The binder covers a mostly helical surface of a metal-sensitive transcriptional repressor from Bacteroidota, where hydrophobic side chains lie among charged residues and a cluster of serines.

Target sequence: MLPKDLTRDLKSRLNMLAGQLHGLVRMLDADAEPEQVLRQFKAVGSGLSSAEHLLLDEVFRKGLALQIVDVVGACPGDCQDAERIEQLRRQFPTLTENELTQKMRELREIGGRLEQHNARVEAEEKEKNKLD

Starting binder sequence: SMKKKKEALELIIKALNLMDKAYELFKKRMEGDTPELRKESIEVLEEALKYYEESKKVIEKYPFKGSDWILKMINTEIKFIKEQLEIVKS

Folding the sequences together gives this model.
Amino acid sequence: MLPKDLTRDLKSRLNMLAGQLHGLVRMLDADAEPEQVLRQFKAVGSGLSSAEHLLLDEVFRKGLALQIVDVVGACPGDCQDAERIEQLRRQFPTLTENELTQKMRELREIGGRLEQHNARVEAEEKEKNKLD
Amino acid sequence: SMKKKKEALELIIKALNLMDKAYELFKKRMEGDTPELRKESIEVLEEALKYYEESKKVIEKYPFKGSDWILKMINTEIKFIKEQLEIVKS
């Protein structure tokens, strides 16, 4: 399942988009200028793309956190890369160890779903290319 | 190597920070778009794309455990950036 914070943010964005779609219908009912209608279409489309990206970006950031934890754990503090590893940790300053542990569990679940989705899309693209 | 893994991760983090900035610019554009905001969005997106492309090259040459998944996510980010650039430039 998606994390509750991400779900709440995504729902808020989607509800805003739904309102914008209703507004677009009202513009058509009011015979709004075609250029205004097109601009509203583009705005809604960009907003949907941005909402989808927020989901993918959250998953990507959690996956990077796992990679950073691995890098940190591989250095006992006195290795030749210790300073560079600490610099990498500092670029993730808002995540506590407990938050990272919680995010790791969530990431494993979400990552698995995204891998299944990407595999389906890739298989569909391969079948399309075969039929050409 | 661990050194090349760290290099790739640093490049990805730089790109993600720029994508945060791109998102803030997108929100401002939704409130009131201007040529100046569009120009800044293009610059930020192109810089993020550059860092993602650099990181991709490092990972392809020096793969590590889990890097296949990282590459898939980078490619997804690159595709998204290119789509957004097409929209902003149109």
């Amino acid at each position: 399942m998606l994390p509750k914070d991400l779900t709440r943010d995504l729902k808020s964005r989607l509800n805003m988009l739904a309102g914008q779609l209703h507004g677009l219908v009202r513009m058509l009912d009011a015979d709004a200028e075609p250029e205004q209608v097109l601009r509203q279409f583009k705005a809604v489309g960009s907003g949907l793309s941005s909402a989808e990206h927020l989901l993918l970006d959250e998953v990507f950031r959690k996956g990077l956190a796992l990679q950073i934890v691995d890098v940190v754990g591989a250095c006992p503090g006195d290795c030749q890369d210790a300073e560079r590893i600490e610099q990498l940790r500092r670029q993730f300053p808002t995540l506590t160890e407990n938050e990272l542990t919680q995010k790791m569990r969530e990431l494993r679940e979400i990552g698995g779903r995204l891998e299944q989705h990407n595999a389906r899309v890739e298989a569909e693209e391969k079948e399309k290319n075969k039929l050409d | 190597s661990m050194k090349k893994k760290k290099e790739a991760l640093e490049l990805i983090i730089k790109a993600l920070n720029l994508m945060d900035k791109a998102y803030e610019l997108f929100k401002k554009r939704m409130e009131g778009d201007t040529p100046e905001l569009r120009k800044e969005s293009i610059e930020v997106l192109e810089e993020a794309l550059k860092y993602y492309e650099e990181s991709k090259k490092v990972i392809e040459k020096y793969p590590f455990k889990g890097s296949d998944w990282i590459l898939k996510m980078i490619n997804t980010e690159i595709k998204f950036i290119k789509e957004q650039l097409e929209i902003v430039k149109s």

The binder is a 90-residue miniprotein that meets the target mainly through helices 1 and 3. All structures and outcomes here are computed rather than measured, so every statement about binding is a prediction drawn from a modeled interface. Each step changes the running best, initially the starting binder, and is compared with it.

## Step 1: position 20

Changing Asp20 to Thr in helix 1 is predicted to be highly advantageous. A salt bridge to the target's Arg61 becomes a hydrogen bond, while the binder's Leu16 gains contact with target Asp57, and its Tyr23 with target His53. The benefit may come from this resettling of the helix. Thr20 is carried forward.

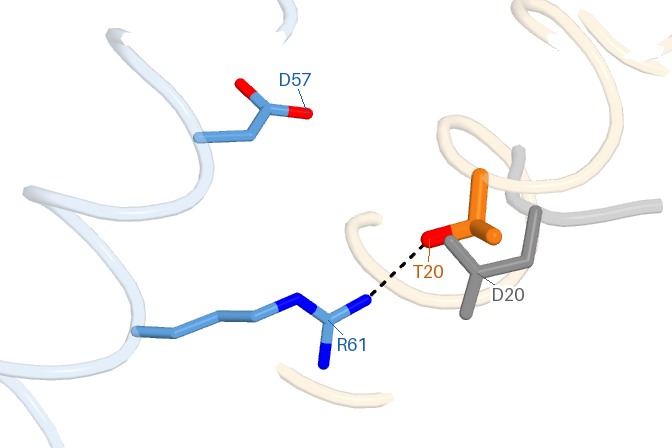
Asp20 to Thr, with the old side chain gray, the new one orange, and target residues Asp57 and Arg61 blue. Throughout, dashed lines are the polar contacts of just the one model drawn; the text counts only contacts that most of the models share.

## Step 2: position 23

Tyr23 to Gly, in helix 1, is predicted to be harmless but no improvement. Tyrosine lies against the target's His53, Leu54 and Asp57, whereas glycine keeps only a backbone hydrogen bond to target Arg13. New contacts from the binder's Met19 and Tyr52 may compensate. The running best keeps Tyr23.

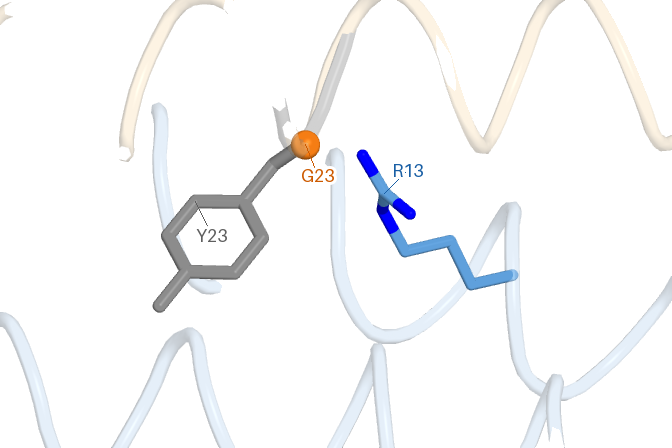
Tyr23 to Gly near target Arg13, with the old binder laid onto the new pose.

## Step 3: position 9

Leu9 to Val, in helix 1, ranks far lower and is dropped. Leucine rests against the target's Gln67; with valine, the binder cannot be placed reliably. Valine's shorter reach and weaker preference for helices are possible causes.

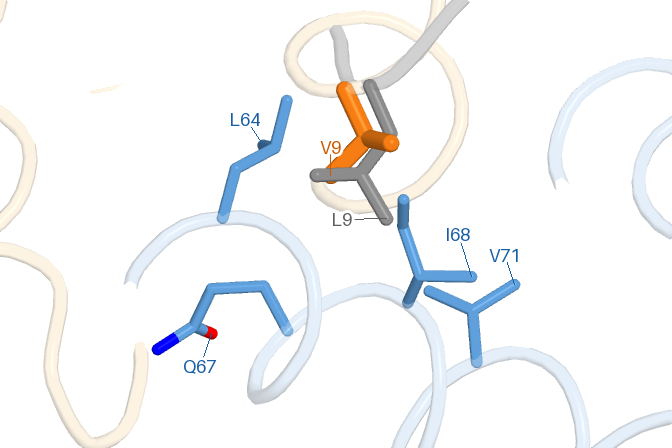
Leu9 to Val, with target Leu64, Gln67, Ile68 and Val71.

## Step 4: position 80

For Phe80 to Tyr, in helix 3, the predicted effect is strongly negative. The ring keeps the target's Ser50 and His53 but loses Ser49, and the binder's Leu16 and Tyr23 lose contacts too. Accommodating the added hydroxyl may shift the binder. Phe80 stays.

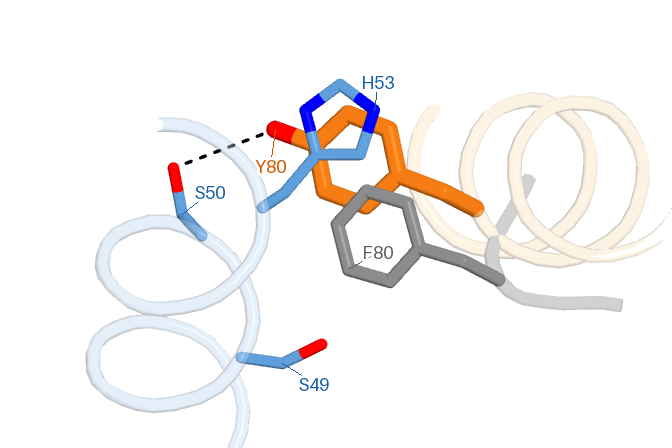
Phe80 to Tyr beside target Ser49, Ser50 and His53.

## Step 5: position 76

Thr76 to Ser, in helix 3, is predicted to be very damaging and is set aside. Threonine only grazes the target's His53 and Leu56, yet removing its methyl group leaves the modeled binding arrangement uncertain. Such light contacts do not explain so large a loss.

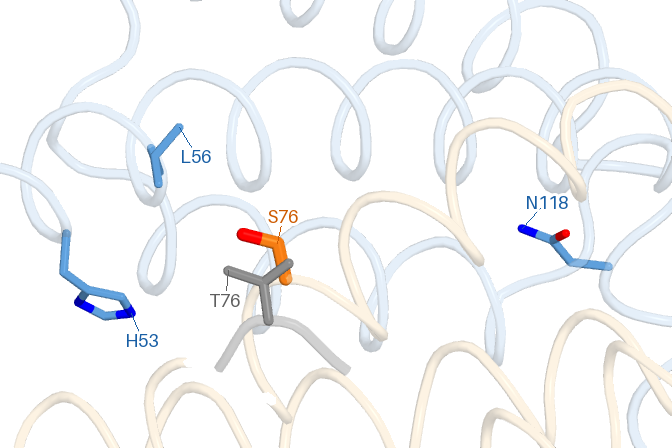
Thr76 to Ser, with target His53, Leu56 and Asn118.

## Step 6: position 77

Glu77 to Phe, in helix 3, ranks lower and is not kept. Glutamate touches the target's Phe60 but sits near the like-charged Asp57. Phenylalanine removes that repulsion and contacts both, plus target Leu56. However, the binder's Tyr23 loses its hold on target Asp57 and Arg13, suggesting that the new ring disturbs its neighbors.

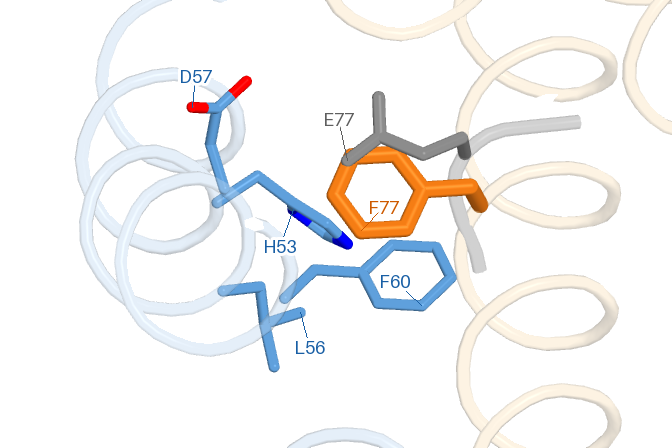
Glu77 to Phe among target His53, Leu56, Asp57 and Phe60.

## Step 7: positions 23 and 27

Together, Tyr23 to Glu and Lys27 to Gln in helix 1 are predicted to be harmful. Glu23 trades tyrosine's contacts with target His53 and Asp57 for a salt bridge to Arg13 and a hydrogen bond to Ser50. Gln27 still touches target Arg13 but loses Met16 and the salt bridge to Asp9. Neither change can be blamed alone, and neither is kept.

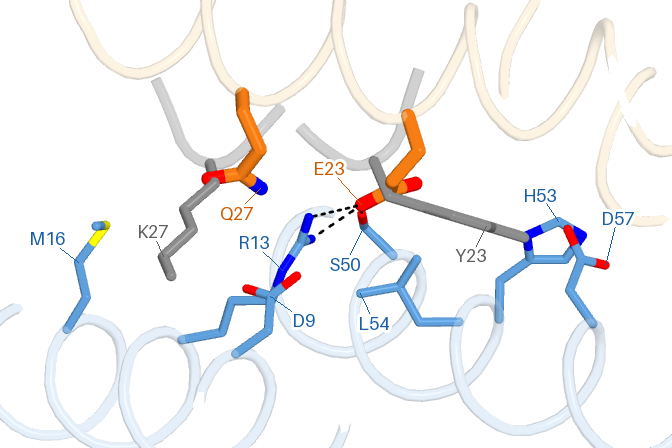
Tyr23 to Glu and Lys27 to Gln, with target residues including Asp9, Arg13, Ser50 and His53.

## Step 8: position 26

Phe26 to Leu, in helix 1, is predicted to be helpful and joins the running best. Phenylalanine presses against the target's Ser46, Gly47 and Ser50, which leucine only brushes, and the binder's Tyr23 now reaches that same Ser50. Less bulk may let the helices settle together more comfortably.

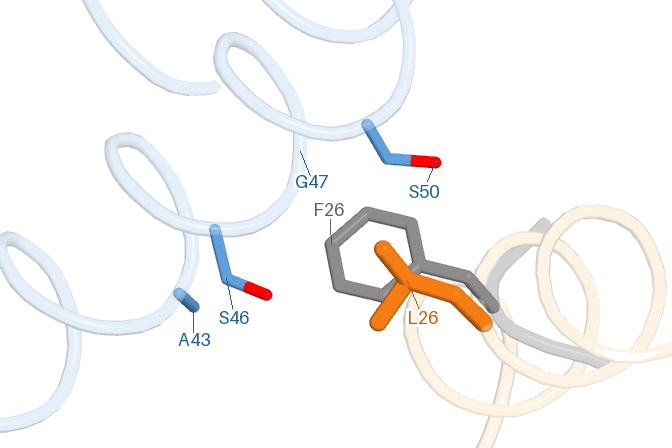
Phe26 to Leu opposite target Ala43, Ser46, Gly47 and Ser50.

## Step 9: position 30

Changing Met30 to Arg in helix 1 has a strongly negative predicted effect. Methionine nestles against the target's Met16 and Leu17. Arginine scarcely reaches Met16, and the binder's Lys27 and Glu31 lose contact with it. A charged group probably suits this hydrophobic spot poorly, and Met30 stays.

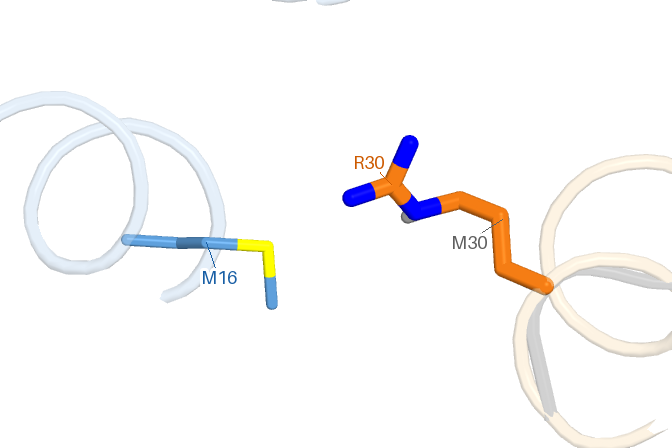
Met30 to Arg near target Met16, with the old binder superimposed on the new pose.

## Step 10: position 12

Ile12 to Arg, in helix 1, ranks far lower and is discarded. Isoleucine sits against the target's Phe60 and Leu64, while the arginine variant yields no dependable model of the complex. The likely cost is burying a charge among nonpolar side chains.

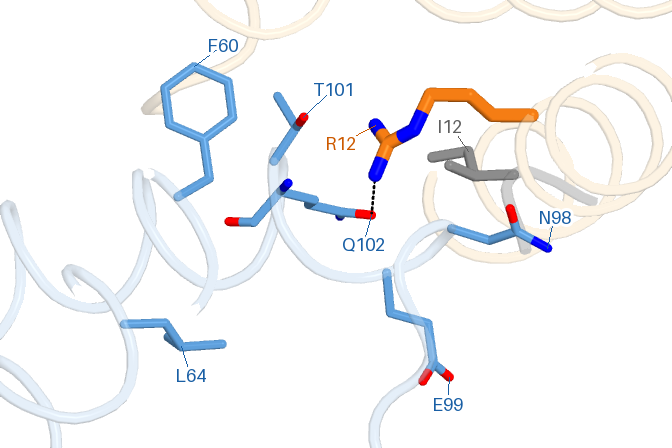
Ile12 to Arg, with target residues including Phe60 and Leu64.

## Step 11: position 69

Trp69 to Val, in helix 3, is predicted to be damaging. Tryptophan covers the target's Phe60 and Gly63; valine makes only glancing contact with target Met104 and Arg108. A broad ring can fill the space over a glycine, which valine is probably too small to do. Trp69 is retained.

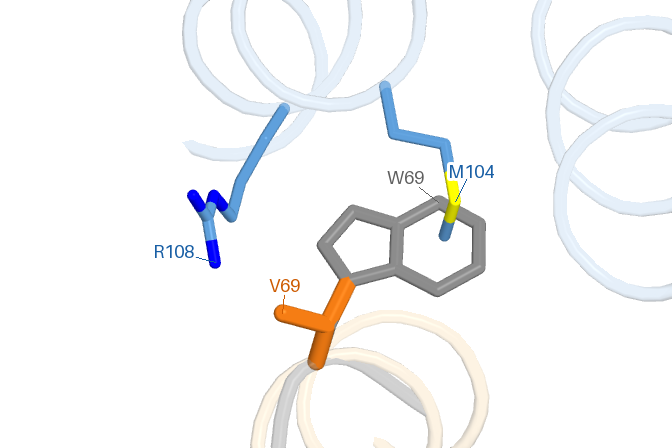
Trp69 to Val near target Met104 and Arg108, with the old binder overlaid on the new pose.

## Step 12: position 17

With Asn17 to Phe in helix 1, the design ranks lower. Asparagine hydrogen-bonds to the target's Arg61, whereas phenylalanine finds no lasting partner. The binder's Leu16 also loses its backbone hydrogen bond to that arginine, so polar contacts here appear to matter. Asn17 remains.

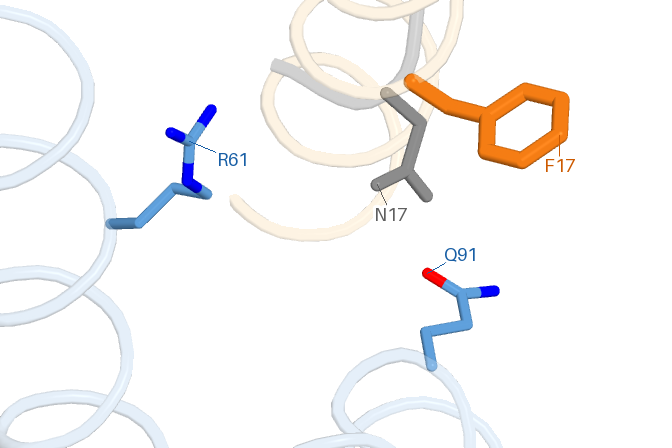
Asn17 to Phe, with target Arg61 and Gln91.

## Step 13: position 80

Phe80 to His is predicted to be harmful and is not adopted. Of phenylalanine's target partners, Ser49, Ser50 and His53, the smaller, more polar ring keeps only His53, and the binder's Leu16 loses contacts as well. Phenylalanine seems to fit better than either polar ring, though the contacts do not explain why tyrosine costs more.

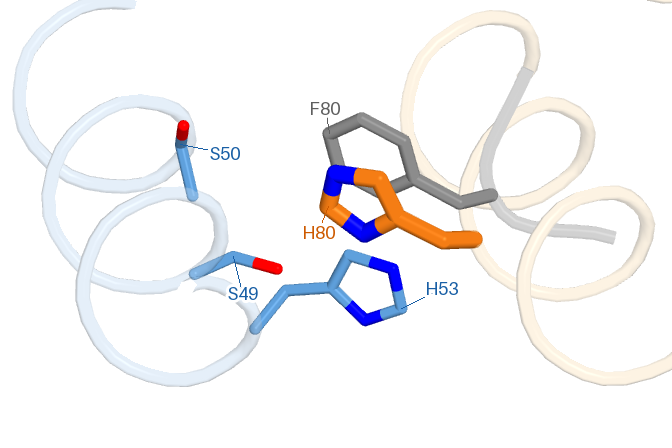
Phe80 to His beside target Ser49, Ser50 and His53.

## Step 14: positions 6 and 77

Lys6 to Ile in helix 1 and Glu77 to Lys in helix 3 together have a positive predicted effect. Where Lys6 touches only the target's Val71, isoleucine adds Asp81, Arg84 and Ile85. Lys77 gives up contact with target Phe60 but hydrogen-bonds to His53 and replaces the repulsion from Asp57 with a salt bridge. Better packing and better charge pairing may both contribute, but their shares cannot be separated. Both changes enter the running best.

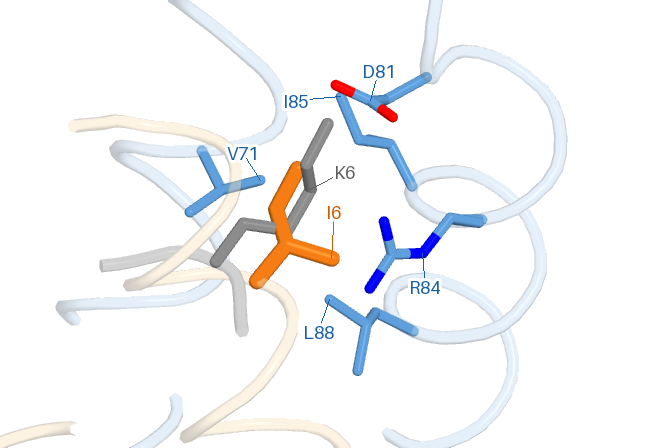
Lys6 to Ile among target Val71, Asp81, Arg84, Ile85 and Leu88.

## Step 15: position 65

Lys65 to Glu, in a loop, is predicted to be tolerated, ranking about level. Either residue hydrogen-bonds to the target's Gln67 through the backbone, which probably explains why reversing the charge matters little. The running best keeps Lys65.

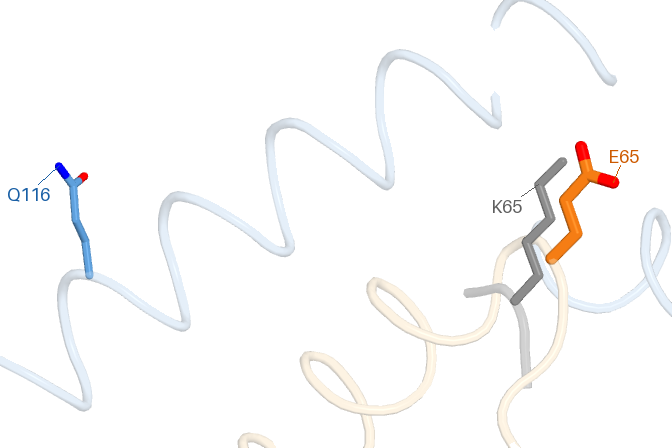
Lys65 to Glu, shown with target Gln116.

## Step 16: positions 27 and 64

Pairing Lys27 to Trp in helix 1 with Phe64 to Thr in the loop ranks lower. Tryptophan keeps the target's Arg13 and Met16 but forfeits the salt bridge to Asp9, and threonine loses phenylalanine's contact with target Gln67. The binder's Glu24 and Lys65 also lose their bonds to target Arg13 and Gln67, respectively. Either change could be responsible, and both are dropped.

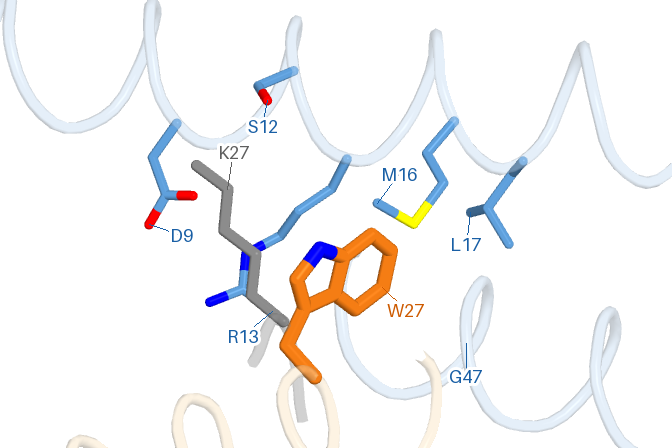
Lys27 to Trp, with target residues including Asp9, Arg13 and Met16.

## Step 17: position 84

For Gln84 to Glu, in helix 3, the predicted effect is neutral. Glutamine hydrogen-bonds to the target's Ser46 and Ser50. Glutamate keeps the bond to Ser46 and leans against it, apparently an even trade. Gln84 stays.

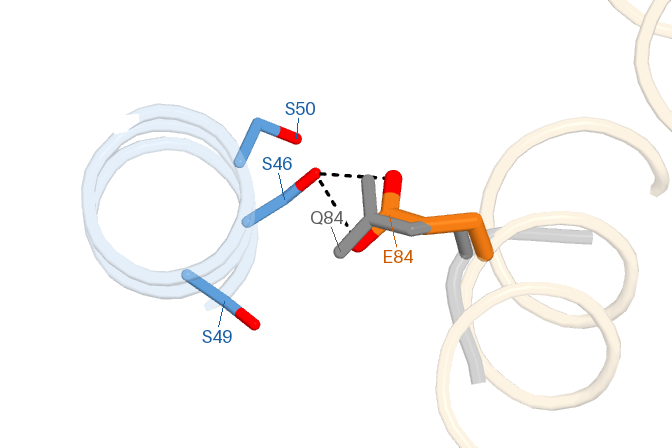
Gln84 to Glu near target Ser46, Ser49 and Ser50.

## What this target wants

The best design overall comes from step 14 and ranks far higher than the start. It carries Lys6 to Ile, Asp20 to Thr, Phe26 to Leu and Glu77 to Lys.

Final binder sequence: SMKKKIEALELIIKALNLMTKAYELLKKRMEGDTPELRKESIEVLEEALKYYEESKKVIEKYPFKGSDWILKMINTKIKFIKEQLEIVKS

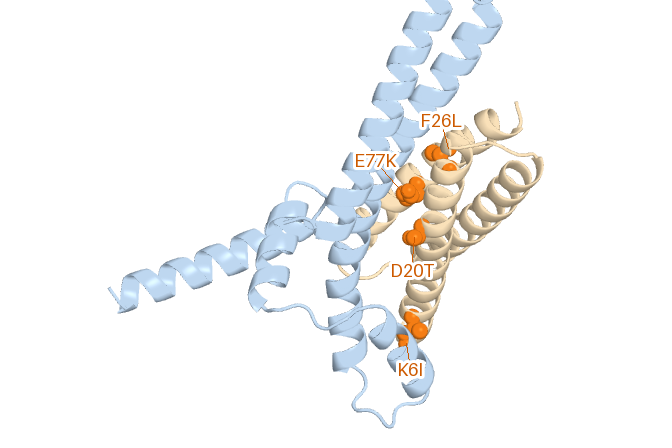
The whole final complex, with the target pale blue, the binder pale orange, and side chains that differ from the start as orange spheres.

The predictions favor hydrophobic cover for the target's stretch from Phe60 to Gln67, supplied by the binder's Leu9, Ile12 and Trp69. They also favor binder Met30 against target Met16 and Leu17, and binder Phe80 over target Ser49, Ser50 and His53. At binder position 26, leucine is preferred to the bulkier phenylalanine.

Among polar contacts, they favor neutral hydrogen-bonding partners for the target's Arg61, namely binder Asn17 and Thr20. Binder lysines at 27 and 77, facing target Asp9 and Asp57, and isoleucine at 6 also look suitable, though that evidence comes from paired changes. Binder positions 23, 65 and 84 each tolerate at least one substitution.

The predictions weigh against arginine at the binder's hydrophobic positions 12 and 30, smaller side chains at 9, 69 and 76, phenylalanine at 17 or 77, and a more polar ring at 80.